# Minibinder designs against a Methanobacteriaceae protein adenylyltransferase

Target sequence: MSVQDKYRSLAHEFAEKVLEKYGERIDTIILFGSTARGEAREESDIDILVVGEINSKDLVDISYPMLLEYGEYISPKDMKKAYFNKLNSEKYSFIQNILSEGQVLYERVAKASGESPKRVNEN

Starting binder sequence: MSKFKLAEGFLSARTIKKTFRLLRDLLSSLKTLDEKEKKETLEVIVEIFEVFSPDFEKSKNSLSDEDFEEFDEELEEVKEKILEAIEEQLKKQ

Here is the predicted structure of the unmutated complex.
């Protein structure tokens, strides 16, 4: 298995574990950096953005056991949804690069939209 | 049982290097956290370091001389940063 294939597989496992433990708090998980670009090397970290109501402590509870098991560091970047939306709307290059190059591993699907009922006015 | 404890064996140079990277990332994140999250994150940093430090010491003899010197220096730097973070938290009491 190539380094690139291994790292992509570990990224999916990390995302799965995050969702299993914190699911309702998670909005989006995006793999980015060299692994997302297909350029992973043995010295590379596995960069993952996790958008949600979580912090660094929450993500390291998953990434450190995986580091011990696999010898690879998944480098999580936590971000609150509101802050992510702010940086995205302001076109910050960090977010724009992630969105253009990244591989979305999870994205919360909005609930089925409430369809506006058609109103008929009758006399 | 600690969720951070190795079951058996010695740490590889690769695992040691990556653990230092993880600890540095956590320490760097402290300055952007609120006081509750900063305290919780520092507790995790300490927990990891307390498990990691003796495992690193146990693994030293399997490292090249170059790796040993580099990692030993890096351990002291990380330890110093952790102590500084703890001291800063105590001053706020």
């Amino acid at each position: 298995m190539s380094v690139q294939d291994k790292y992509r597989s570990l990224a999916h496992e990390f995302a799965e574990k995050v969702l299993e433990k914190y699911g309702e708090r998670i909005d989006t998980i995006i793999l980015f950096g060299s692994t997302a670009r297909g350029e992973a090397r043995e010295e590379s970290d596995i960069d993952i953005l996790v958008v949600g109501e979580i912090n660094s402590k929450d993500l390291v509870d998953i990434s450190y056991p995986m580091l011990l098991e696999y010898g690879e560091y998944i480098s999580p970047k936590d971000m609150k949804k509101a802050y992510f939306n702010k940086l995205n709307s302001e076109k910050y290059s960090f977010i724009q690069n992630i969105l253009s190059e990244g591989q979305v591993l999870y994205e919360r699907v909005a609930k089925a939209s409430g369809e506006s009922p058609k109103r008929v006015n009758e006399n | 049982m600690s969720k951070f404890k190795l079951a058996e064996g010695f740490l590889s140079a690769r695992t040691i290097k990556k653990t230092f990277r993880l600890l540095r990332d956590l320490l760097s994140s402290l300055k952007t956290l609120d006081e509750k999250e900063k305290k919780e994150t520092l507790e995790v940093i300490v927990e990891i370091f307390e498990v990691f430090s003796p495992d690193f010491e146990k693994s030293k003899n399997s490292l090249s001389d170059e790796d040993f010197e580099e990692f030993d220096e890096e351990l002291e730097e990380v330890k110093e940063k952790i102590l500084e973070a703890i001291e800063e938290q105590l001053k706020k009491q």

The site on this protein adenylyltransferase centered on a helix bearing K57, V60, D61, Y64 and L67, with Y73 and the acidic residues E42, D45 and E72 in nearby loops. The 93-residue binder met it with its N-terminal loop and first two helices. Every structure and outcome here was predicted by computer, and none was measured in a lab. Each design was made from the best one so far, called the baseline, and all swaps were in the binder.

Design 1. With K18V and T41D, the binder was predicted to bind more weakly than the baseline. In helix 1, valine kept the lysine's contact with target L67 and Y73 but lost its salt bridge to D45 and hydrogen bond to the S44 backbone. In helix 2, D41 gained a hydrogen bond to target S56. Losing the lysine's charge may have outweighed that gain, though the swaps were not separated.

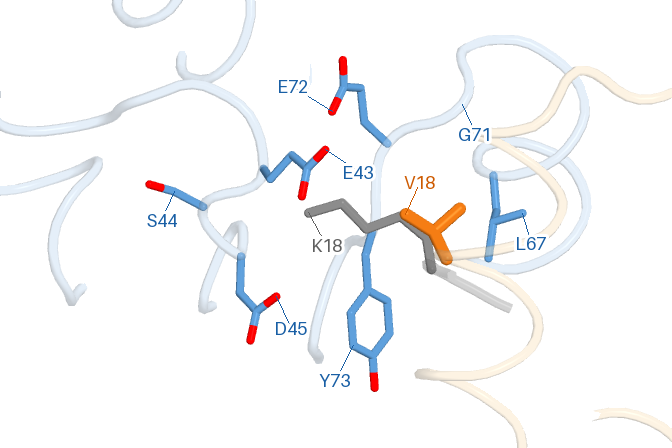
K18V, with the old side chain in gray, the new one in orange and target residues, including S44, D45, L67 and Y73, in blue. Each close-up shows one of several predicted models, with close polar atoms joined by dashes; the text goes by what most predictions agree on, which may be fewer bonds.

Design 2. With T19I and T41W included, the binder was expected to underperform the baseline by a wide margin. Position 19 in helix 1 stayed at the fringe of the interface, while W41 lay against target K57 and V60. The salt bridges from binder K3 to target D61 and binder K18 to target D45 disappeared, so the bulky ring may have shifted the fit.

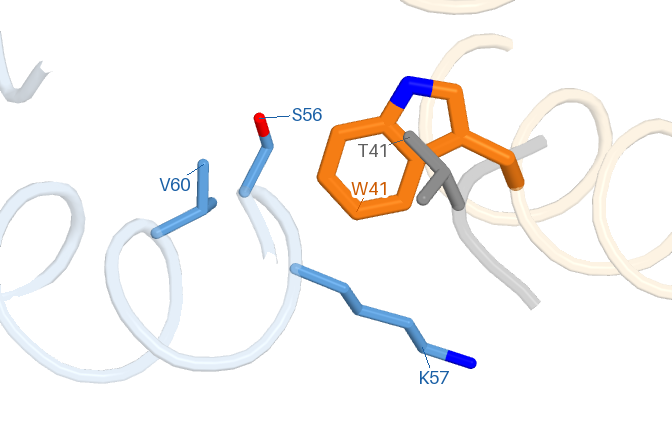
T41W with target S56, K57 and V60.

Design 3. I'd call F4M a predicted loser for binding. In the N-terminal loop, F4 had rested against target Y64 and P65, whereas methionine found no stable contact. Neighboring K3 also lost its salt bridge to target D61. A flat, rigid ring probably anchored this loop better than a flexible chain.

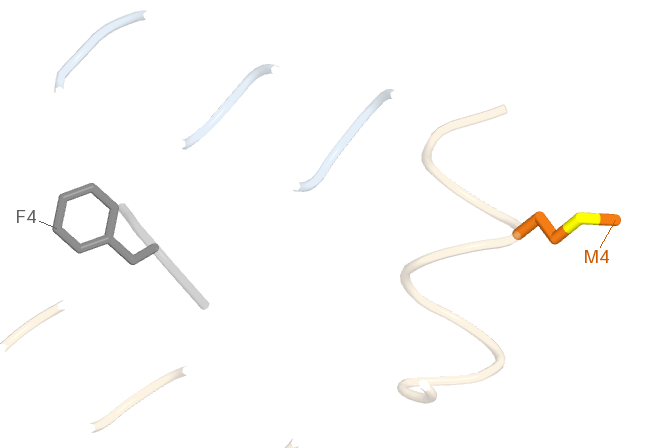
F4M, with the old binder laid onto the new pose and no target residue near enough to draw.

Design 4. The pair R14P and L22I, both in helix 1, gave about the same predicted binding as the baseline. Proline gave up the arginine's hydrogen bonds to target Y7 and the E42 and G71 backbone, along with its salt bridge to E72. I22 kept target V60, Y64 and Y73 but lost L67. New contacts, including a salt bridge from binder E40 to target K57, may have compensated.

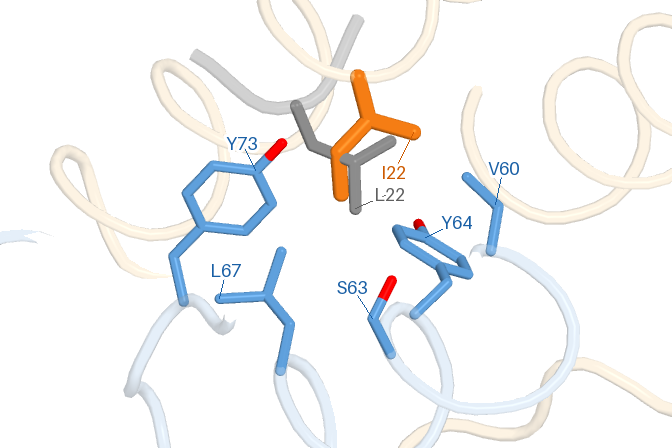
L22I with target V60, S63, Y64, L67 and Y73.

Design 5. With F4L and L6D in the N-terminal loop, the binder was expected to fall behind the baseline. L4 did not hold the ring's place on target Y64 and P65, and D6 lost the leucine's faint contact with target L68. Binder K3 again parted from target D61, suggesting that the loop had loosened.

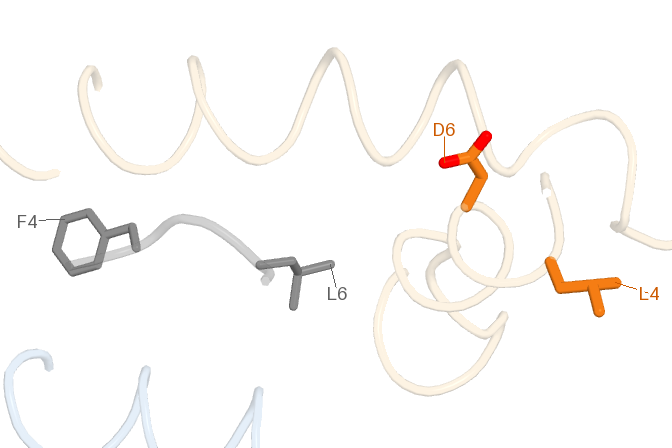
F4L and L6D, with the old binder laid onto the new pose and no target residue near enough to draw.

Design 6. I'd call L22Q with L26F a heavy loser in predicted binding. Q22 hydrogen-bonded to target S63 but lost the leucine's contacts with V60 and L67. A turn along helix 1, F26 added target K57 to its contacts with S56 and V60. A polar amide may have suited this greasy patch poorly, or the larger ring may have crowded it.

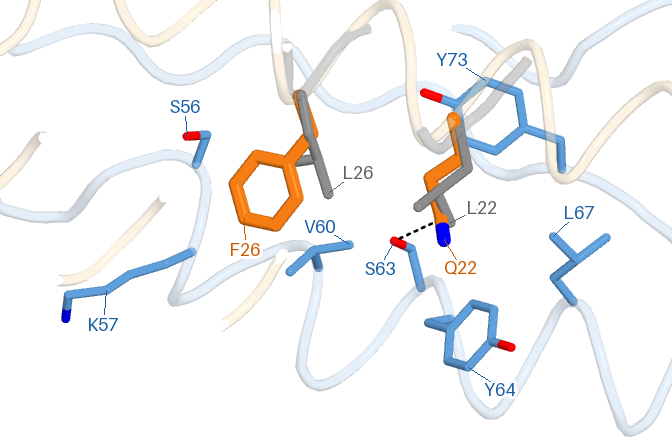
L22Q and L26F with target S56, K57, V60, S63, Y64, L67 and Y73.

Design 7. With F4L alone, the modelled binding was weaker than the baseline's. Leucine again failed to settle on target Y64 and P65, and the salt bridge from binder K3 to target D61 went too. Since methionine had fared similarly, the position seemed to need an aromatic ring rather than just a hydrophobic side chain.

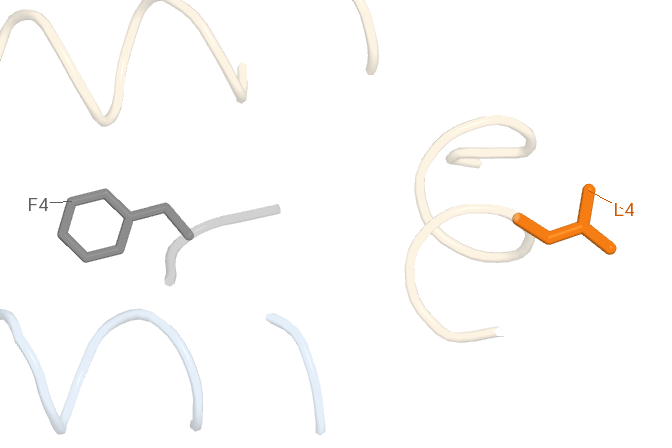
F4L, with the old binder laid onto the new pose and no target residue near enough to draw.

Design 8. With L22M included, the binder was expected to outbind the baseline. Methionine kept target Y64, L67 and Y73 and traded V60 for S63, while binder F4 gained contact with target D61. A longer, unbranched nonpolar chain probably followed this surface more closely. This design became the baseline.

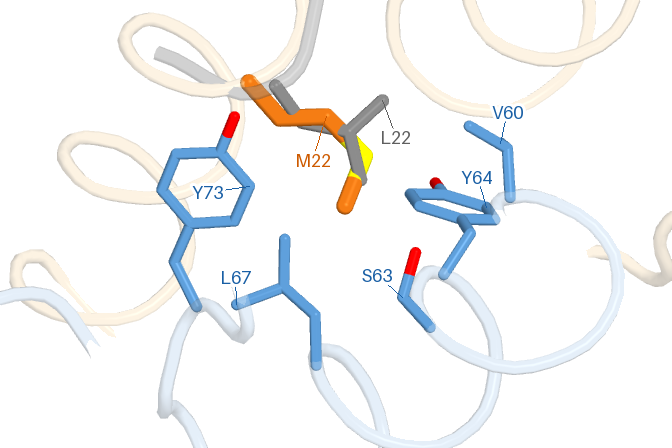
L22M with target V60, S63, Y64, L67 and Y73.

Design 9. I'd call T19H a loser for predicted affinity. Threonine had only grazed target Y64 and L67, and histidine pressed against both. However, binder K18 lost target L67 and binder F4 lost target D61, so the added bulk may have displaced useful neighbors.

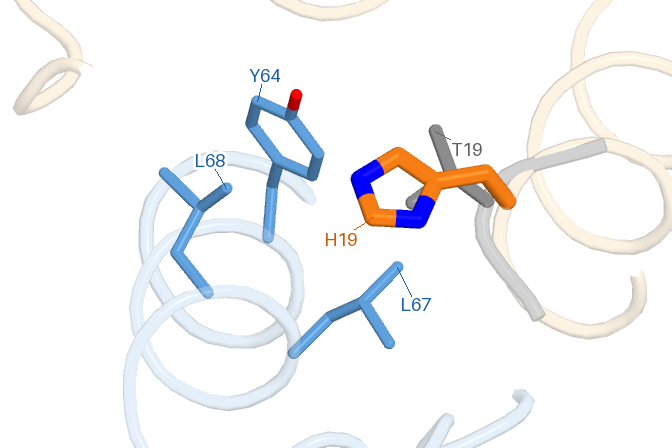
T19H with target Y64, L67 and L68.

Design 10. The F52W binder was predicted to bind far more weakly than the baseline. Both rings, in helix 2, only brushed target Y64. Elsewhere, binder M22 shifted from target S63 back to V60, and binder F4 lost target D61. Position 52's own contacts did not explain so large a drop.

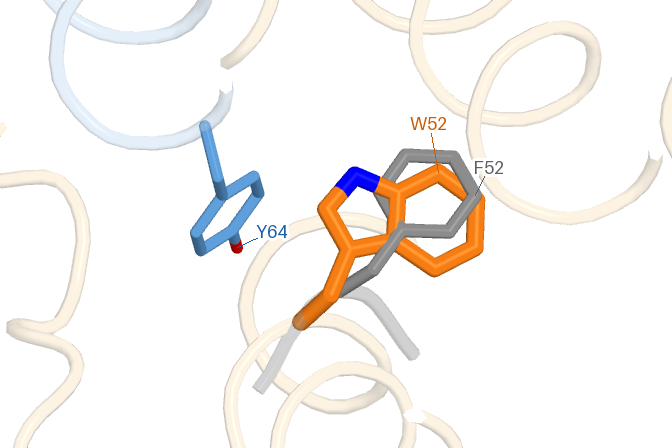
F52W with target Y64.

Design 11. With K18A included, the binder was expected to trail the baseline badly. Alanine still touched target L67 and Y73, but the lysine's hydrogen bonds to the E42 and S44 backbone and its salt bridge, by then to E72, were gone. As with valine, a short neutral side chain apparently could not serve these acidic loops.

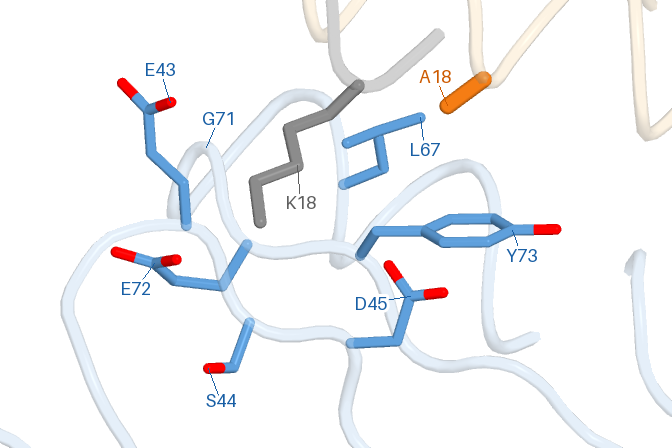
K18A with target S44, D45, L67, E72 and Y73.

Design 12. I'd call K3F with D25S a big predicted loser. In the N-terminal loop, phenylalanine lost the lysine's salt bridge to target D61 and found no lasting partner. In helix 1, S25 kept the hydrogen bond to target Y73 but no longer lay against it. Both swaps removed a like-charge approach, to target K57 and D45 respectively, but the lost contacts seemingly mattered more.

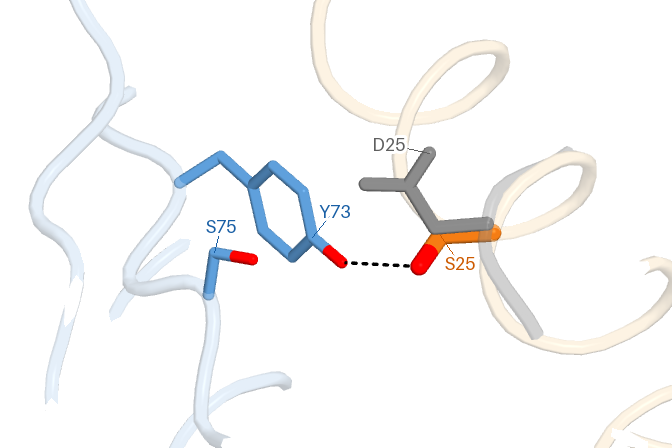
D25S with target Y73 and S75.

Design 13. Together, R14M and R21M gave much weaker predicted binding than the baseline. M14 lost the arginine's whole network with target Y7, E42, G71 and E72. Further along helix 1, M21 kept target Y73 but lost the salt bridge to D45. Design 4 had tolerated losing R14, which cast suspicion on position 21, or on removing both charges at once.

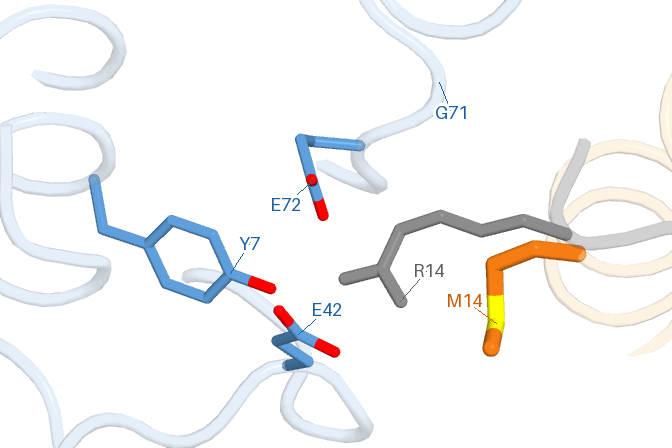
R14M with target Y7, E42, G71 and E72.

Design 14. With E37D and I48V in helix 2, the binder was expected to outperform the baseline. D37 kept the salt bridge to target K80, gained a hydrogen bond to N55 and no longer sat close to the like-charged D78. V48 kept target Y64 while letting go of V60, and binder E40 and E43 engaged target K57. The shorter side chains may have seated the helix better, though neither could be credited alone. Both were carried into the new baseline.

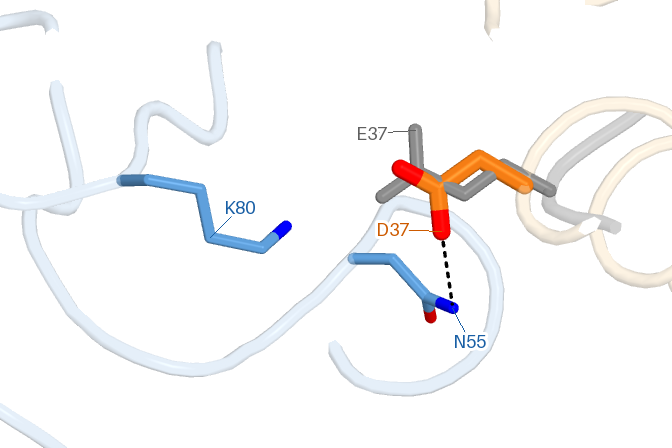
E37D with target N55 and K80.

Design 15. I'd call L83E neutral for predicted binding. Neither leucine nor glutamate at this helix 3 position had a stable contact with the target, which probably explained why the new charge mattered so little. The swap was not kept.

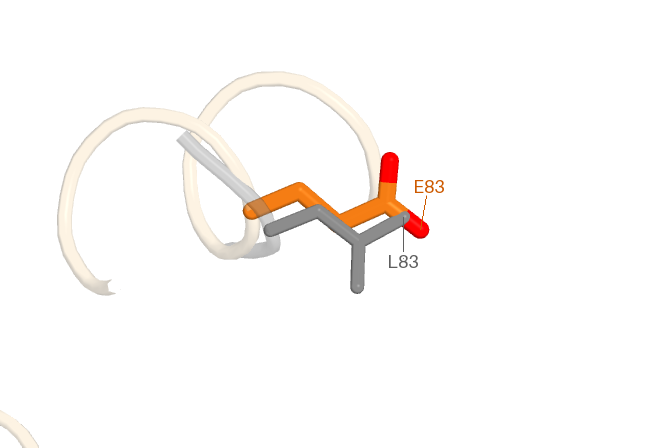
L83E, with no target residue near enough to draw.

Design 16. The R14K binder was predicted to bind about as strongly as the baseline. Lysine preserved the salt bridges to target E42 and E72, lost the hydrogen bonds to Y7 and the E42 backbone, and came near the like-charged target K6. Those hydrogen bonds thus appeared dispensable, but the baseline kept its arginine.

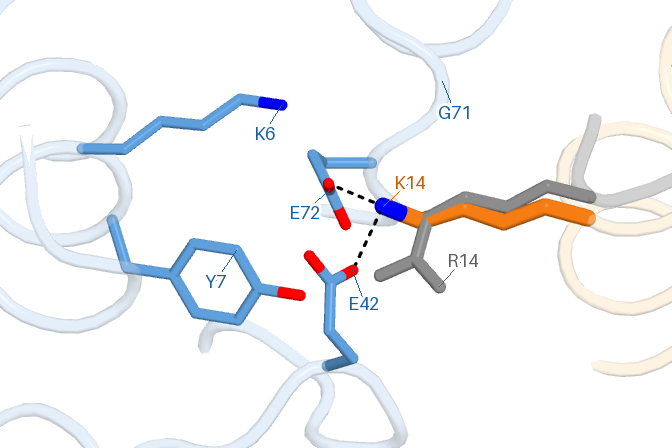
R14K with target K6, Y7, E42 and E72.

Design 17. With R21M and F52R included, the binder was expected to fall far short of the baseline. M21 retained target Y73 but lost the salt bridge to D45 and a hydrogen bond to the E43 backbone. R52 only skimmed target Y64 and L68. Either swap could have been responsible, since R21M had appeared in another large drop and position 52 had already been sensitive on its own.

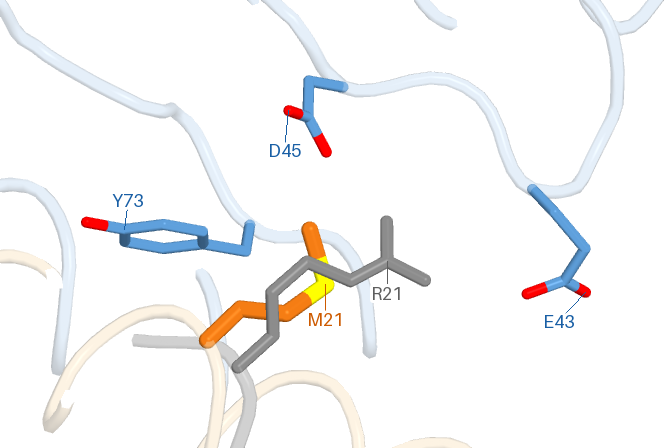
R21M with target E43, D45 and Y73.

Design 18. I'd call V44A neutral for modelled affinity. Alanine in helix 2 still reached target K57 and V60, so the valine's extra bulk seemed unnecessary. Binder R21 lost its hydrogen bond to the target E43 backbone at no evident cost. The baseline stayed unchanged.

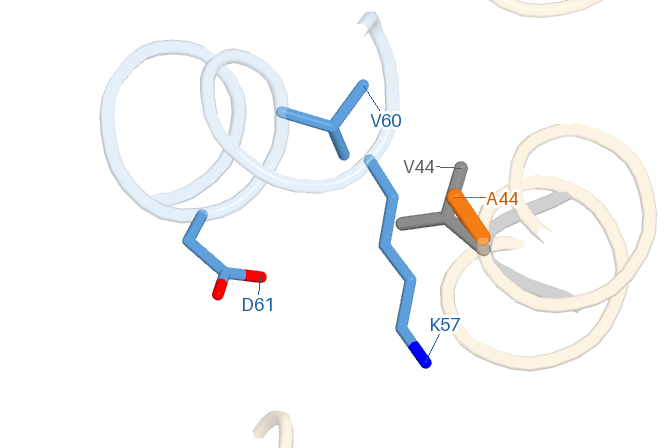
V44A with target K57, V60 and D61.

The best binder overall was design 14, carrying L22M, E37D and I48V. It was predicted to bind far better than the starting design, with a confidently modelled interface.

Final binder sequence: MSKFKLAEGFLSARTIKKTFRMLRDLLSSLKTLDEKDKKETLEVIVEVFEVFSPDFEKSKNSLSDEDFEEFDEELEEVKEKILEAIEEQLKKQ

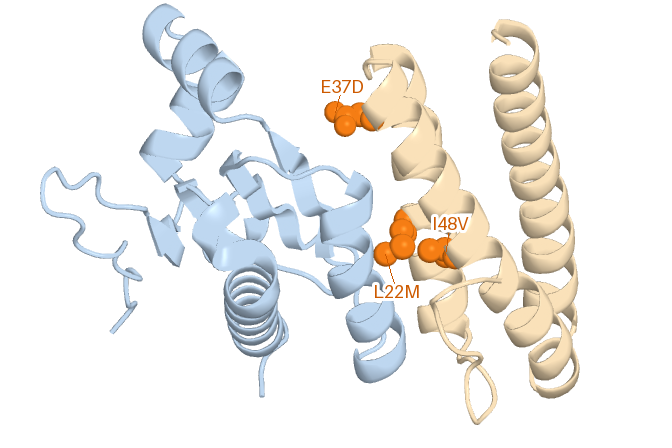
The final complex, with the target in pale blue, the binder in pale orange and side chains that differ from the start as orange spheres.

For this target, the predictions favored nonpolar cover over V60, Y64, P65, L67 and Y73. That meant phenylalanine at binder position 4, methionine at 22 and modest aliphatic side chains at 26, 44 and 48. Around that core they favored complementary charges: binder K3 by target D61, binder K18 and R21 toward the target's acidic loops, and binder D37, E40 and E43 toward target K80, N55 and K57. The case for K3 and R21 rested on paired swaps, and K18's polar contacts varied between models and were absent from the final one. Binder D25 supplied a hydrogen bond to target Y73, while positions 14, 44 and 83 showed some tolerance.

The predictions disfavored aliphatic replacements at binder position 4, short neutral side chains at 18, added bulk at 19 and replacing F52. Paired swaps also gave reason for caution about a polar residue at 22 and large rings at 26 or 41. Extra contact alone was a poor guide, as several larger side chains touched more of the target in designs predicted to bind more weakly.